User: The target is the hydrolase YcaC.

Target sequence: MLLQRDKSLLLMVDFQAGLLPVIDGGQEAMNEAAWLGEMACLLEVPVWLTEQSPEKLGGSSASLLACLNDYRLWQKQHFGAMAETEFREALNATGKTQIVLCGTEAHICVLQTGLGLLEAGYELYWLSDASASRRPQEAAFARERACASGAVAVTADMVAYEWLHRCDTALFKEAHQRFLKPRASRPVRFY

Starting binder: NEVLEIIKKYKFTPEEKELFLAELEMFDDIMEERLGSGKISPEEYEEKFQKFLEYIIEMIDRRRR

Here is the predicted structure of the unmutated complex.
């Protein structure tokens, strides 16, 4: 099913400065999340972030947060964010049905959050450019397991164009010049 | 310039300086597409850069506790 921006929420799991150095492709994955997060802000799609035990692991990357104009930050002790009652209830209260999911580590907190979202009946879109693990095969198997469970693998380019939907609006013109065109020729890694 | 002033003012340890520079590189990577295209205003860039500096200082302060 196509993504619709008025039904969508972008969920970024545990892009924490203390974790990123050990993640294979962690900086590249976070850069793609930031790109899509800025697009989400432009398109008025909510951006939520989680932090695993930030007292122990540190907070979210300062570079990521500085690029987001509007976001909501959640702290958790469960690996799966849907196991946190306040998070689960708040997400339900948004009325959003399409969740674009990314983060670190793909095979731990991202996967457990994704499986929880599928169990709760959300349409889950697994963001392949921004879901990374310390070992690349862990991220690949996590994506495979999530998709076998009902998730749809997507890329940031797919998400952006589906949210924009059509090319003849002032919104598309702005998004194209600020985000789509500058990104079009750079290489992108998928996990 | 402003980067050096903050490092000096807050007396960053070598570890804190490495963290700051790593985050600055990531910030520059994110902004490069917008700067290279000329599609970000100087005001918008400065606003995001000031937020970045605020978040870095907060991150360092939390680590020192």
């Amino acid at each position: 099913m196509l993504l619709q921006r008025d039904k969508s929420l972008l969920l970024m799991v545990d892009f924490q400065a203390g974790l990123l150095p050990v993640i294979d492709g962690g900086q590249e994955a976070m850069n793609e999340a930031a790109w899509l997060g800025e697009m989400a802000c432009l398109l008025e799609v909510p951006v939520w972030l989680t932090e695993q035990s930030p007292e122990k692991l540190g907070g979210s990357s300062a570079s990521l947060l500085a690029c987001l104009n509007d976001y909501r930050l959640w702290q958790k002790q469960h690996f799966g964010a849907m196991a946190e009652t306040e998070f689960r209830e708040a997400l339900n209260a948004t009325g959003k049905t399409q969740i674009v999911l990314c983060g670190t580590e793909a095979h731990i907190c991202v996967l457990q959050t994704g499986l929880g979202l599928l169990e709760a009946g959300y349409e889950l879109y697994w963001l392949s450019d921004a879901s990374a693990s310390r070992r690349p095969q862990e991220a690949a198997f996590a994506r495979e397991r999530a998709c076998a469970s009902g998730a749809v693998a997507v890329t940031a380019d797919m998400v952006a164009y589906e949210w924009l939907h059509r090319c003849d609006t002032a919104l598309f013109k702005e998004a194209h010049q600020r985000f789509l065109k500058p990104r079009a020729s750079r290489p992108v890694r998928f996990y | 310039n402003e980067v050096l002033e903050i490092i000096k003012k807050y007396k960053f340890t070598p570890e804190e300086k490495e963290l700051f520079l790593a985050e600055l590189e990531m910030f520059d990577d994110i902004m490069e597409e917008r700067l290279g295209s000329g599609k970000i205003s100087p005001e918008e860039y400065e606003e995001k850069f000031q937020k970045f500096l605020e978040y870095i200082i907060e991150m360092i302060d939390r680590r020192r506790r």

Advisor: All structures and binding effects discussed here are computed, not measured.

User: Is predicted binding better after the binder edits E23L and M59I, or not?

Advisor: Not. It's predicted to be far worse, so the starting design remains the running best. The binder's Glu23 hydrogen-bonds to target Ser61, Ser63 and the backbone of Ala62 and Ser63, while its Met59 touches target Ala17. The variant has no reliable placement, but leucine's side chain cannot make those bonds, a plausible cause.

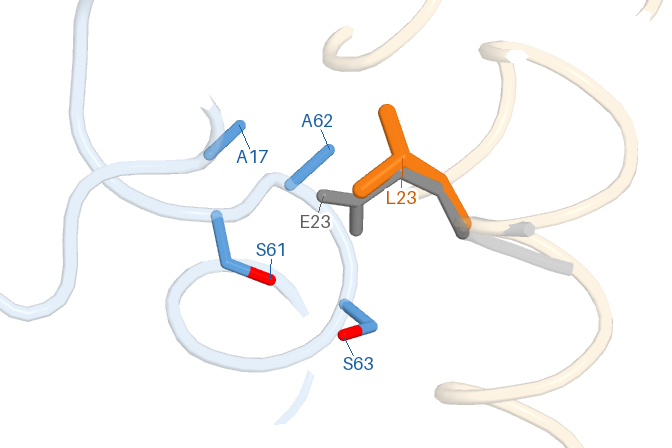
E23L laid onto the earlier design's pose near target Ser61, Ala62 and Ser63, with the old side chain gray, the new one orange and target residues blue. The close-ups each come from a single predicted structure, whose polar contacts are dashed; a bond that most other predictions lack is treated as absent in the text.

User: Rate E23D with F27Y as positive, negative, or null for predicted affinity.

Advisor: Strongly negative in the prediction, and the pose is uncertain. Aspartate keeps Glu23's charge but may be too short for the serines. The binder's Phe27 rests against target Ser63, Ala66 and Cys67, where an added hydroxyl may not fit.

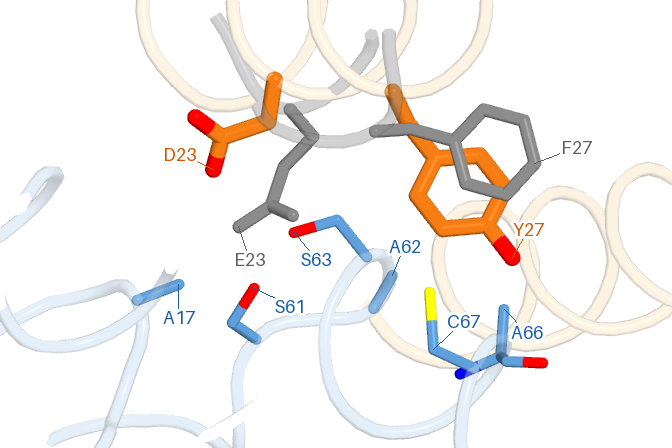
E23D and F27Y laid onto the earlier design's pose, near target Ser61, Ser63, Ala66 and Cys67.

User: Suppose E33M and E44Q were present. Would this be a poorer binder in the model?

Advisor: Yes, a poorer one is predicted. The binder's Glu33 and Glu44 form salt bridges with target Arg186 and Arg178, respectively. Removing both charges may cost that attraction, though the new contacts cannot be read with confidence.

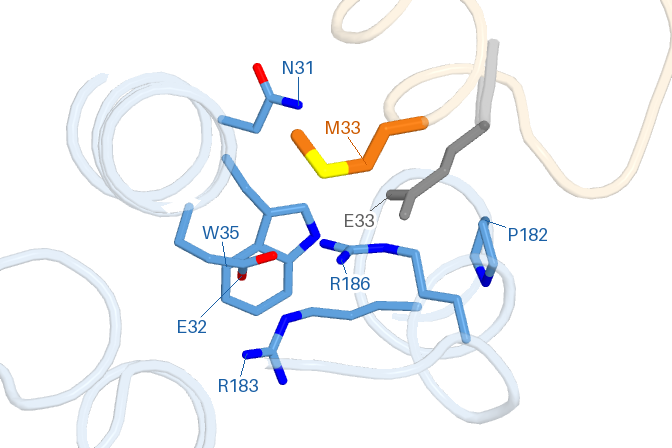
E33M beside target Pro182, Arg183 and Arg186.

User: Do D28N and R34G make this a weaker predicted binder?

Advisor: Not weaker, just about equivalent in the prediction, so neither is kept. Binder position 28 makes no lasting contact either way. Glycine gives up Arg34's salt bridge with target Glu38 and its contact with Phe179, suggesting these are dispensable, while binder Met59 picks up target Ser61.

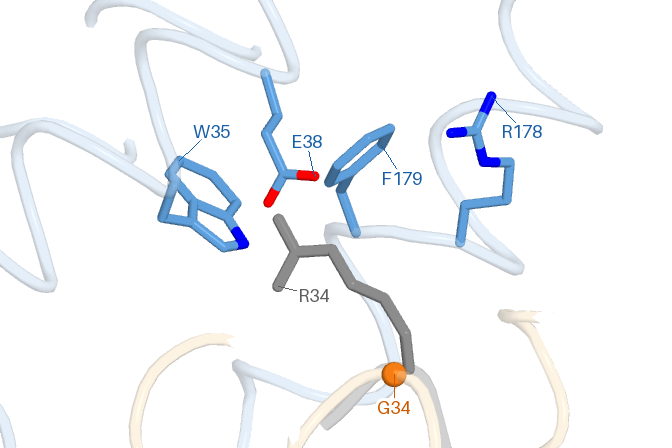
R34G beside target Glu38 and Phe179.

User: Is predicted binding gained or reduced with E23Y and D29L?

Advisor: Greatly reduced, by prediction, with no dependable pose. The binder's Asp29 only grazes target Gln27 and Asn31, so suspicion falls on Tyr23, whose bulky ring is a poor substitute for a carboxylate accepting hydrogen bonds.

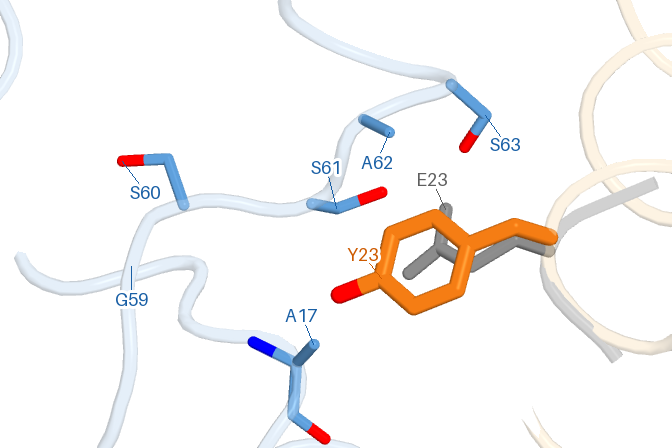
E23Y laid onto the earlier design's pose, near target Ser61, Ala62 and Ser63.

User: What do F27H and M31E do to the modelled strength of the complex?

Advisor: They weaken it sharply in the model. The binder's Phe27 and Met31 both cover target Cys67, with Phe27 also on Ala66. A polar ring and a charge probably suit this nonpolar patch badly, although the variant's placement is unresolved.

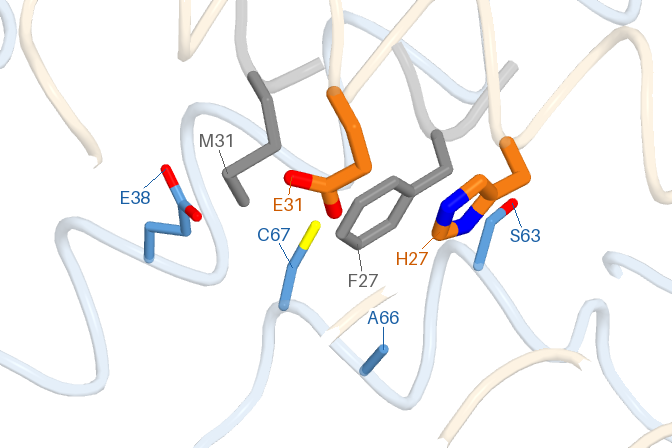
F27H and M31E near target Ser63, Ala66 and Cys67.

User: Is predicted binding better after E23R and R34M, or not?

Advisor: Not. It's predicted to be far worse, without a trustworthy pose. Binder Arg23 offers hydrogen-bond donors where the target's serine site appears to need an acceptor. Met34 cannot pair with target Glu38, but that loss seemed tolerable with glycine.

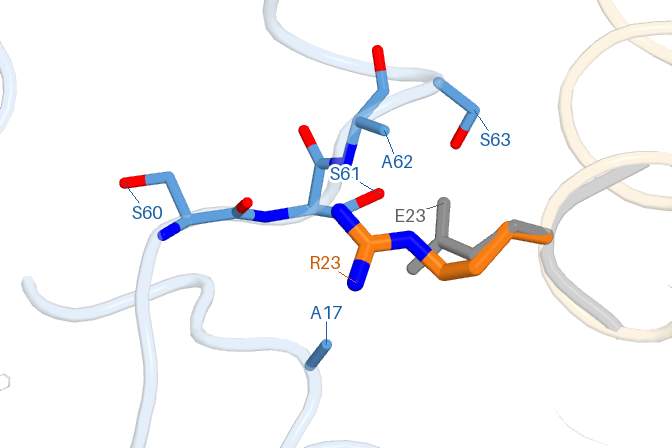
E23R laid onto the earlier design's pose, near target Ser61, Ala62 and Ser63.

User: How would you rate E23Q with I30L for predicted affinity: positive, negative, or null?

Advisor: Strongly negative, as computed, and the binder's position is unclear. Glutamine has Glu23's length but lacks its charge. Leucine changes the branching of binder Ile30, which sits against target Asn31, Ala34, Ser63 and Cys67. Either could be responsible.

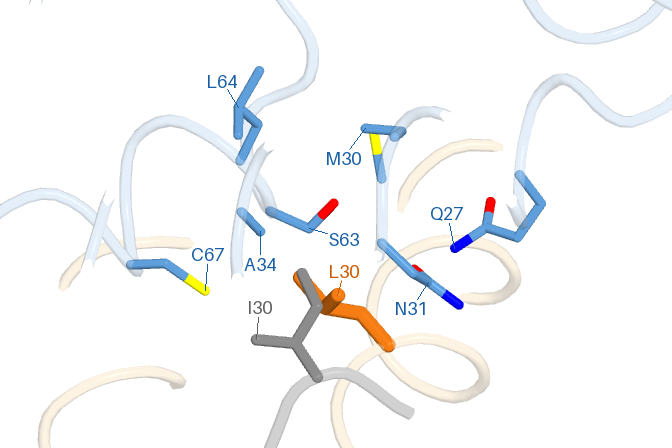
I30L among target Asn31, Ala34, Ser63 and Cys67.

User: Suppose I30V and R34K were present. Would the predicted binding be poorer?

Advisor: Yes, poorer is the prediction, so the starting design still stands. No firm pose shows why. Valine may underfill the space binder Ile30 occupies near target Ala34 and Cys67, while lysine retains the charge that faces target Glu38.

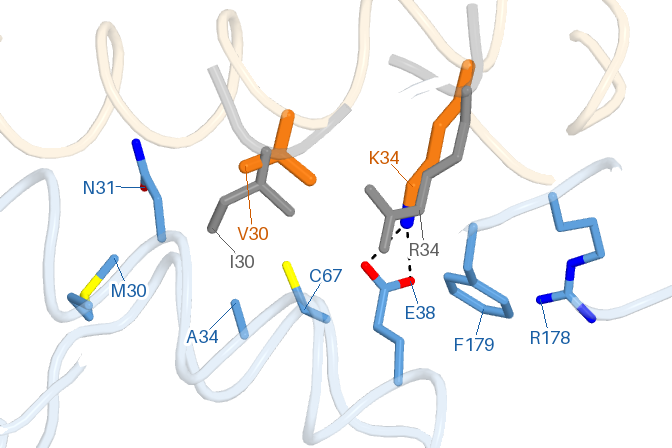
I30V and R34K near target Ala34, Glu38 and Cys67.

User: Might M26R with K39R make this a weaker predicted binder?

Advisor: Not weaker; predicted to be stronger, in fact, and this becomes the running best. Binder Arg26 keeps methionine's contacts with target Gln27 and Met30, reaches Leu20 and hydrogen-bonds to Gln27. In the binder's loop, Lys39 lay against target Gln177 and Arg178; Arg39 forms a salt bridge with Glu38, bonds to the Arg178 backbone and touches Phe179. Both arginines seem to combine a stem for packing with a useful polar tip.

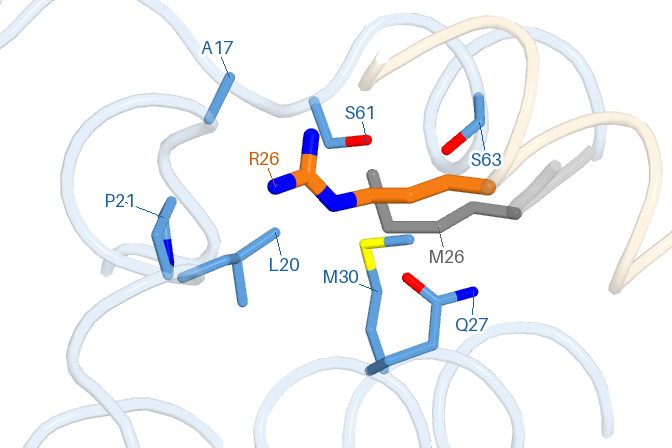
M26R beside target Leu20, Gln27 and Met30.

User: Is predicted binding gained or reduced with Y55I and M59Q?

Advisor: Gained, by a large predicted margin, and both carry forward. In the binder's third helix, Ile55 still meets target Ala62 and Leu65 but gives up tyrosine's contact with Ala66 and hydrogen bond to Tyr71. Gln59 trades methionine's contact with target Ala17 for a hydrogen bond to the Ser60 backbone. A compact side chain may seat this helix better, or the new bond may be what counts.

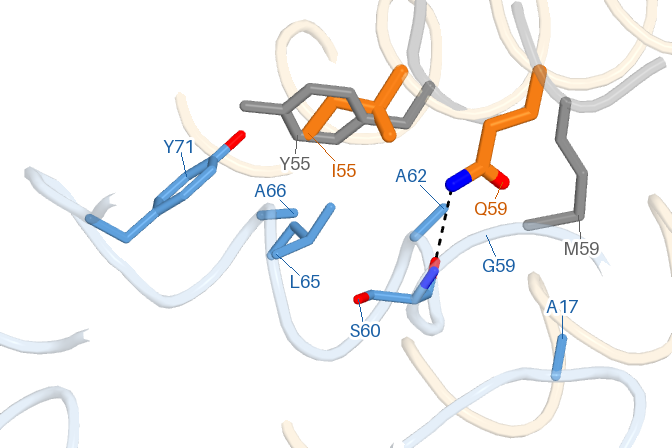
Y55I and M59Q near target Ser60, Ala62, Leu65 and Tyr71.

User: What do E23Q and K51R do to the modelled strength of the complex?

Advisor: They are predicted to weaken it greatly and are dropped. Binder Gln23 keeps the bond to the target's Ala62 backbone but loses those to Ser61 and the Ser63 backbone. Arg51 still bonds to the target's Leu68 backbone, exchanging contact with Ala66 for a bond to Asn69. The thinner network at position 23 is the likelier cause.

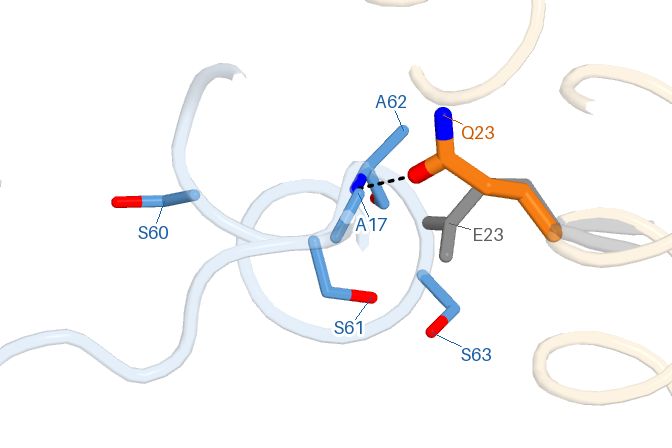
E23Q beside target Ser61, Ala62 and Ser63.

User: Is predicted binding better after R26Y and I55F, or not?

Advisor: Not. It's predicted to be worse, and the running best holds. Binder Tyr26 touches target Leu20, Gln27 and Met30, just as arginine did, and Phe55 adds Ala66 to isoleucine's contacts. Elsewhere, binder Phe27 leaves target Ala66 and binder Asp29 loses a bond to target Asn31, but the contacts offer no clear explanation.

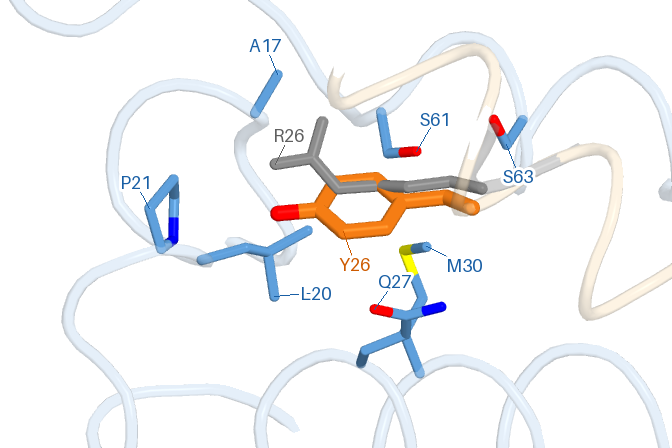
R26Y beside target Leu20, Gln27 and Met30.

User: Rate I30M with R39Q as positive, negative, or null for predicted affinity.

Advisor: Positive in the prediction, giving a new running best. Binder Met30 keeps isoleucine's contact with target Ser63 but not Ala34 or Cys67. Gln39 gives up arginine's bond to the target's Gln177 backbone, bonds to Glu38 and lies against Arg178 and Phe179. Target Ser63 also gains backbone hydrogen bonds involving binder Glu23 and Phe27. The helix may settle better, and a neutral residue may suit Arg178's neighborhood.

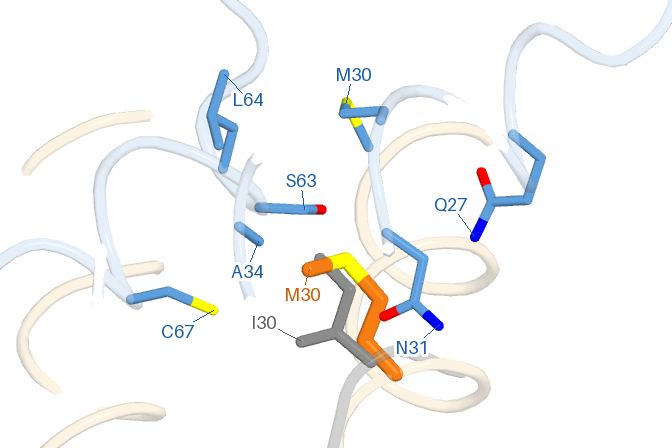
I30M among target Ala34, Ser63 and Cys67.

User: Suppose R26L and I55W were present. Would this become a poorer binder in the model?

Advisor: Yes, a much poorer one is predicted, so both are discarded. Binder Leu26 loses target Leu20 and gains Ser63. Trp55 spreads across target Gly59 to Ala62 and bonds to the Ser60 backbone, yet binder Lys51 and Phe52 lose target Ala66 and Ser63, respectively. The large ring may displace its own helix.

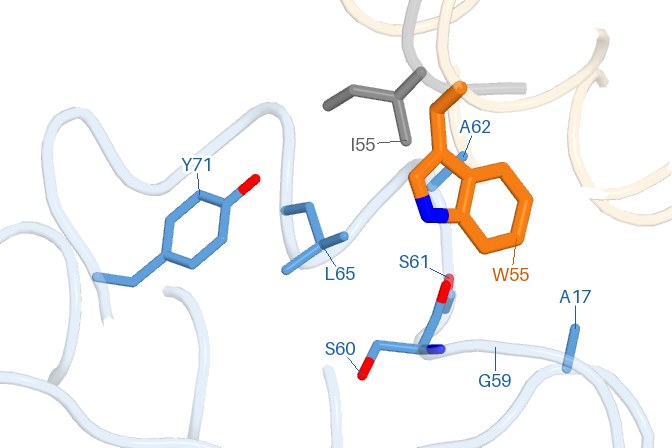
I55W near target Gly59, Ser60, Ser61, Ala62 and Leu65.

User: Would E33H with K51F make this a weaker predicted binder?

Advisor: Not weaker, just roughly equal in the prediction, and the running best stays. Binder His33 replaces the salt bridge to target Arg186 and the bond to Asn31 with a bond to the Pro182 backbone, still touching Arg186. Phe51 keeps target Ala66 but loses the bond to Leu68's backbone. Neither original charge appears essential.

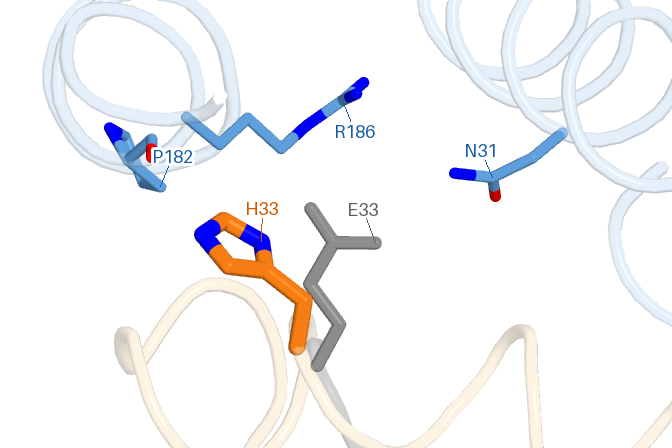
E33H beside target Asn31, Pro182 and Arg186.

User: Is predicted binding gained or reduced with D29N and F52R?

Advisor: Reduced, as predicted, so neither is adopted. Binder Asn29 bonds to target Gln27 and Asn31, where aspartate just brushed Gln27. However, Arg52 retains only Ala62 of phenylalanine's contacts with target Ala62 and Ser63. A flexible, charged chain probably covers that surface less well.

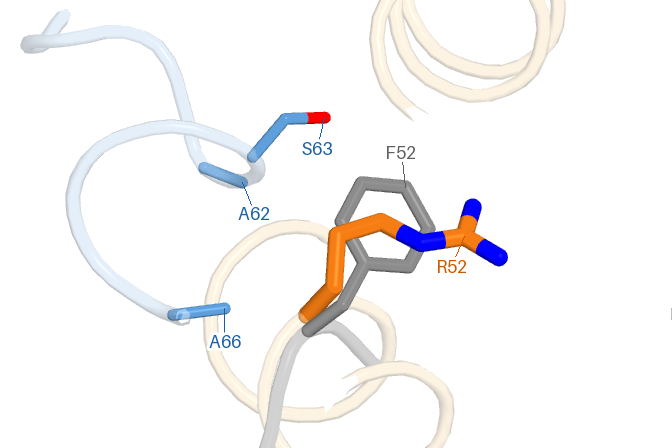
F52R beside target Ala62, Ser63 and Ala66.

User: What do E33I and R34Q do to the modelled strength of the complex?

Advisor: They strengthen it in the model, and both are kept. Binder Ile33 rests against target Asn31 and Arg186, in place of glutamate's hydrogen bond and salt bridge. Gln34 hydrogen-bonds to target Glu38, replacing arginine's salt bridge, and binder Asp29 now bonds to target Asn31. Neutral side chains may be cheaper to bury here, though the edits' shares are unknown.

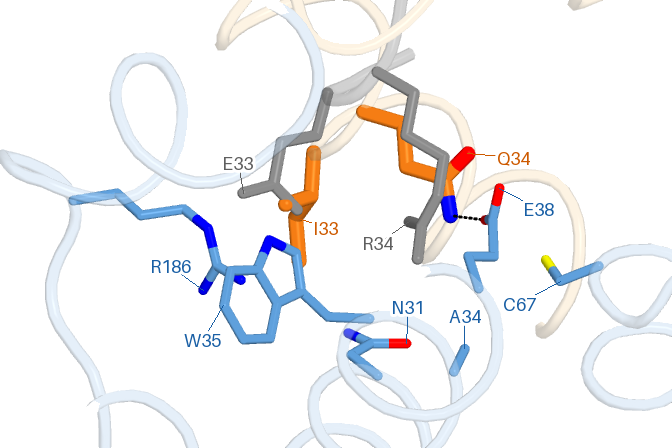
E33I and R34Q near target Asn31, Glu38 and Arg186.

User: Which design is best overall?

Advisor: That last variant, which is predicted to bind far better than the start, with a confidently modelled interface. It carries M26R, I30M, E33I, R34Q, K39Q, Y55I and M59Q.

Final binder: NEVLEIIKKYKFTPEEKELFLAELERFDDMMEIQLGSGQISPEEYEEKFQKFLEIIIEQIDRRRR

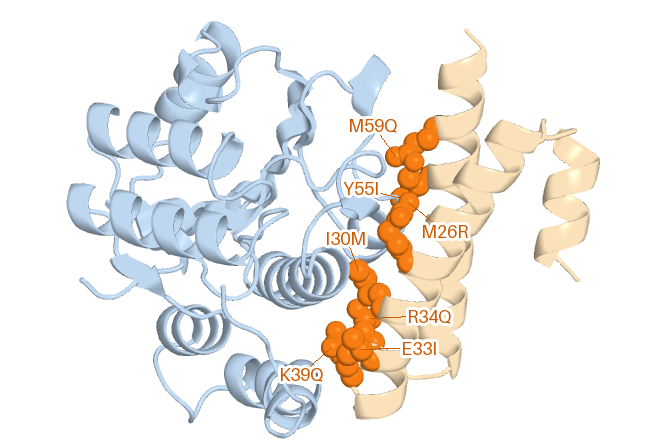
The final complex, with the target pale blue, the binder pale orange and side chains that differ from the start as orange spheres.

User: What does this target want from a binder?

Advisor: The predictions favor keeping binder Glu23, whose carboxylate engages target Ser61 to Ser63. Every variant replacing it, even with aspartate or glutamine, is predicted to bind far worse. Around it they favor nonpolar cover for the target's Ala62 to Ala66 stretch, from binder Phe27, Met30, Phe52, Ile55 and Ile56.

Toward the edges, they favor binder Arg26 against target Gln27 and Met30, and binder Gln59 bonding to the target's Ser60 backbone. Neutral Ile33, Gln34 and Gln39 suit the region around target Glu38, Phe179 and Arg186, while binder Lys48 supplies a salt bridge to Glu38.

They disfavor polar replacements at binder positions 27, 31 and 52, valine or leucine at 30, tyrosine or leucine at 26, and aromatic rings at 55. Because every variant pairs its edits, these preferences for single positions remain inferences.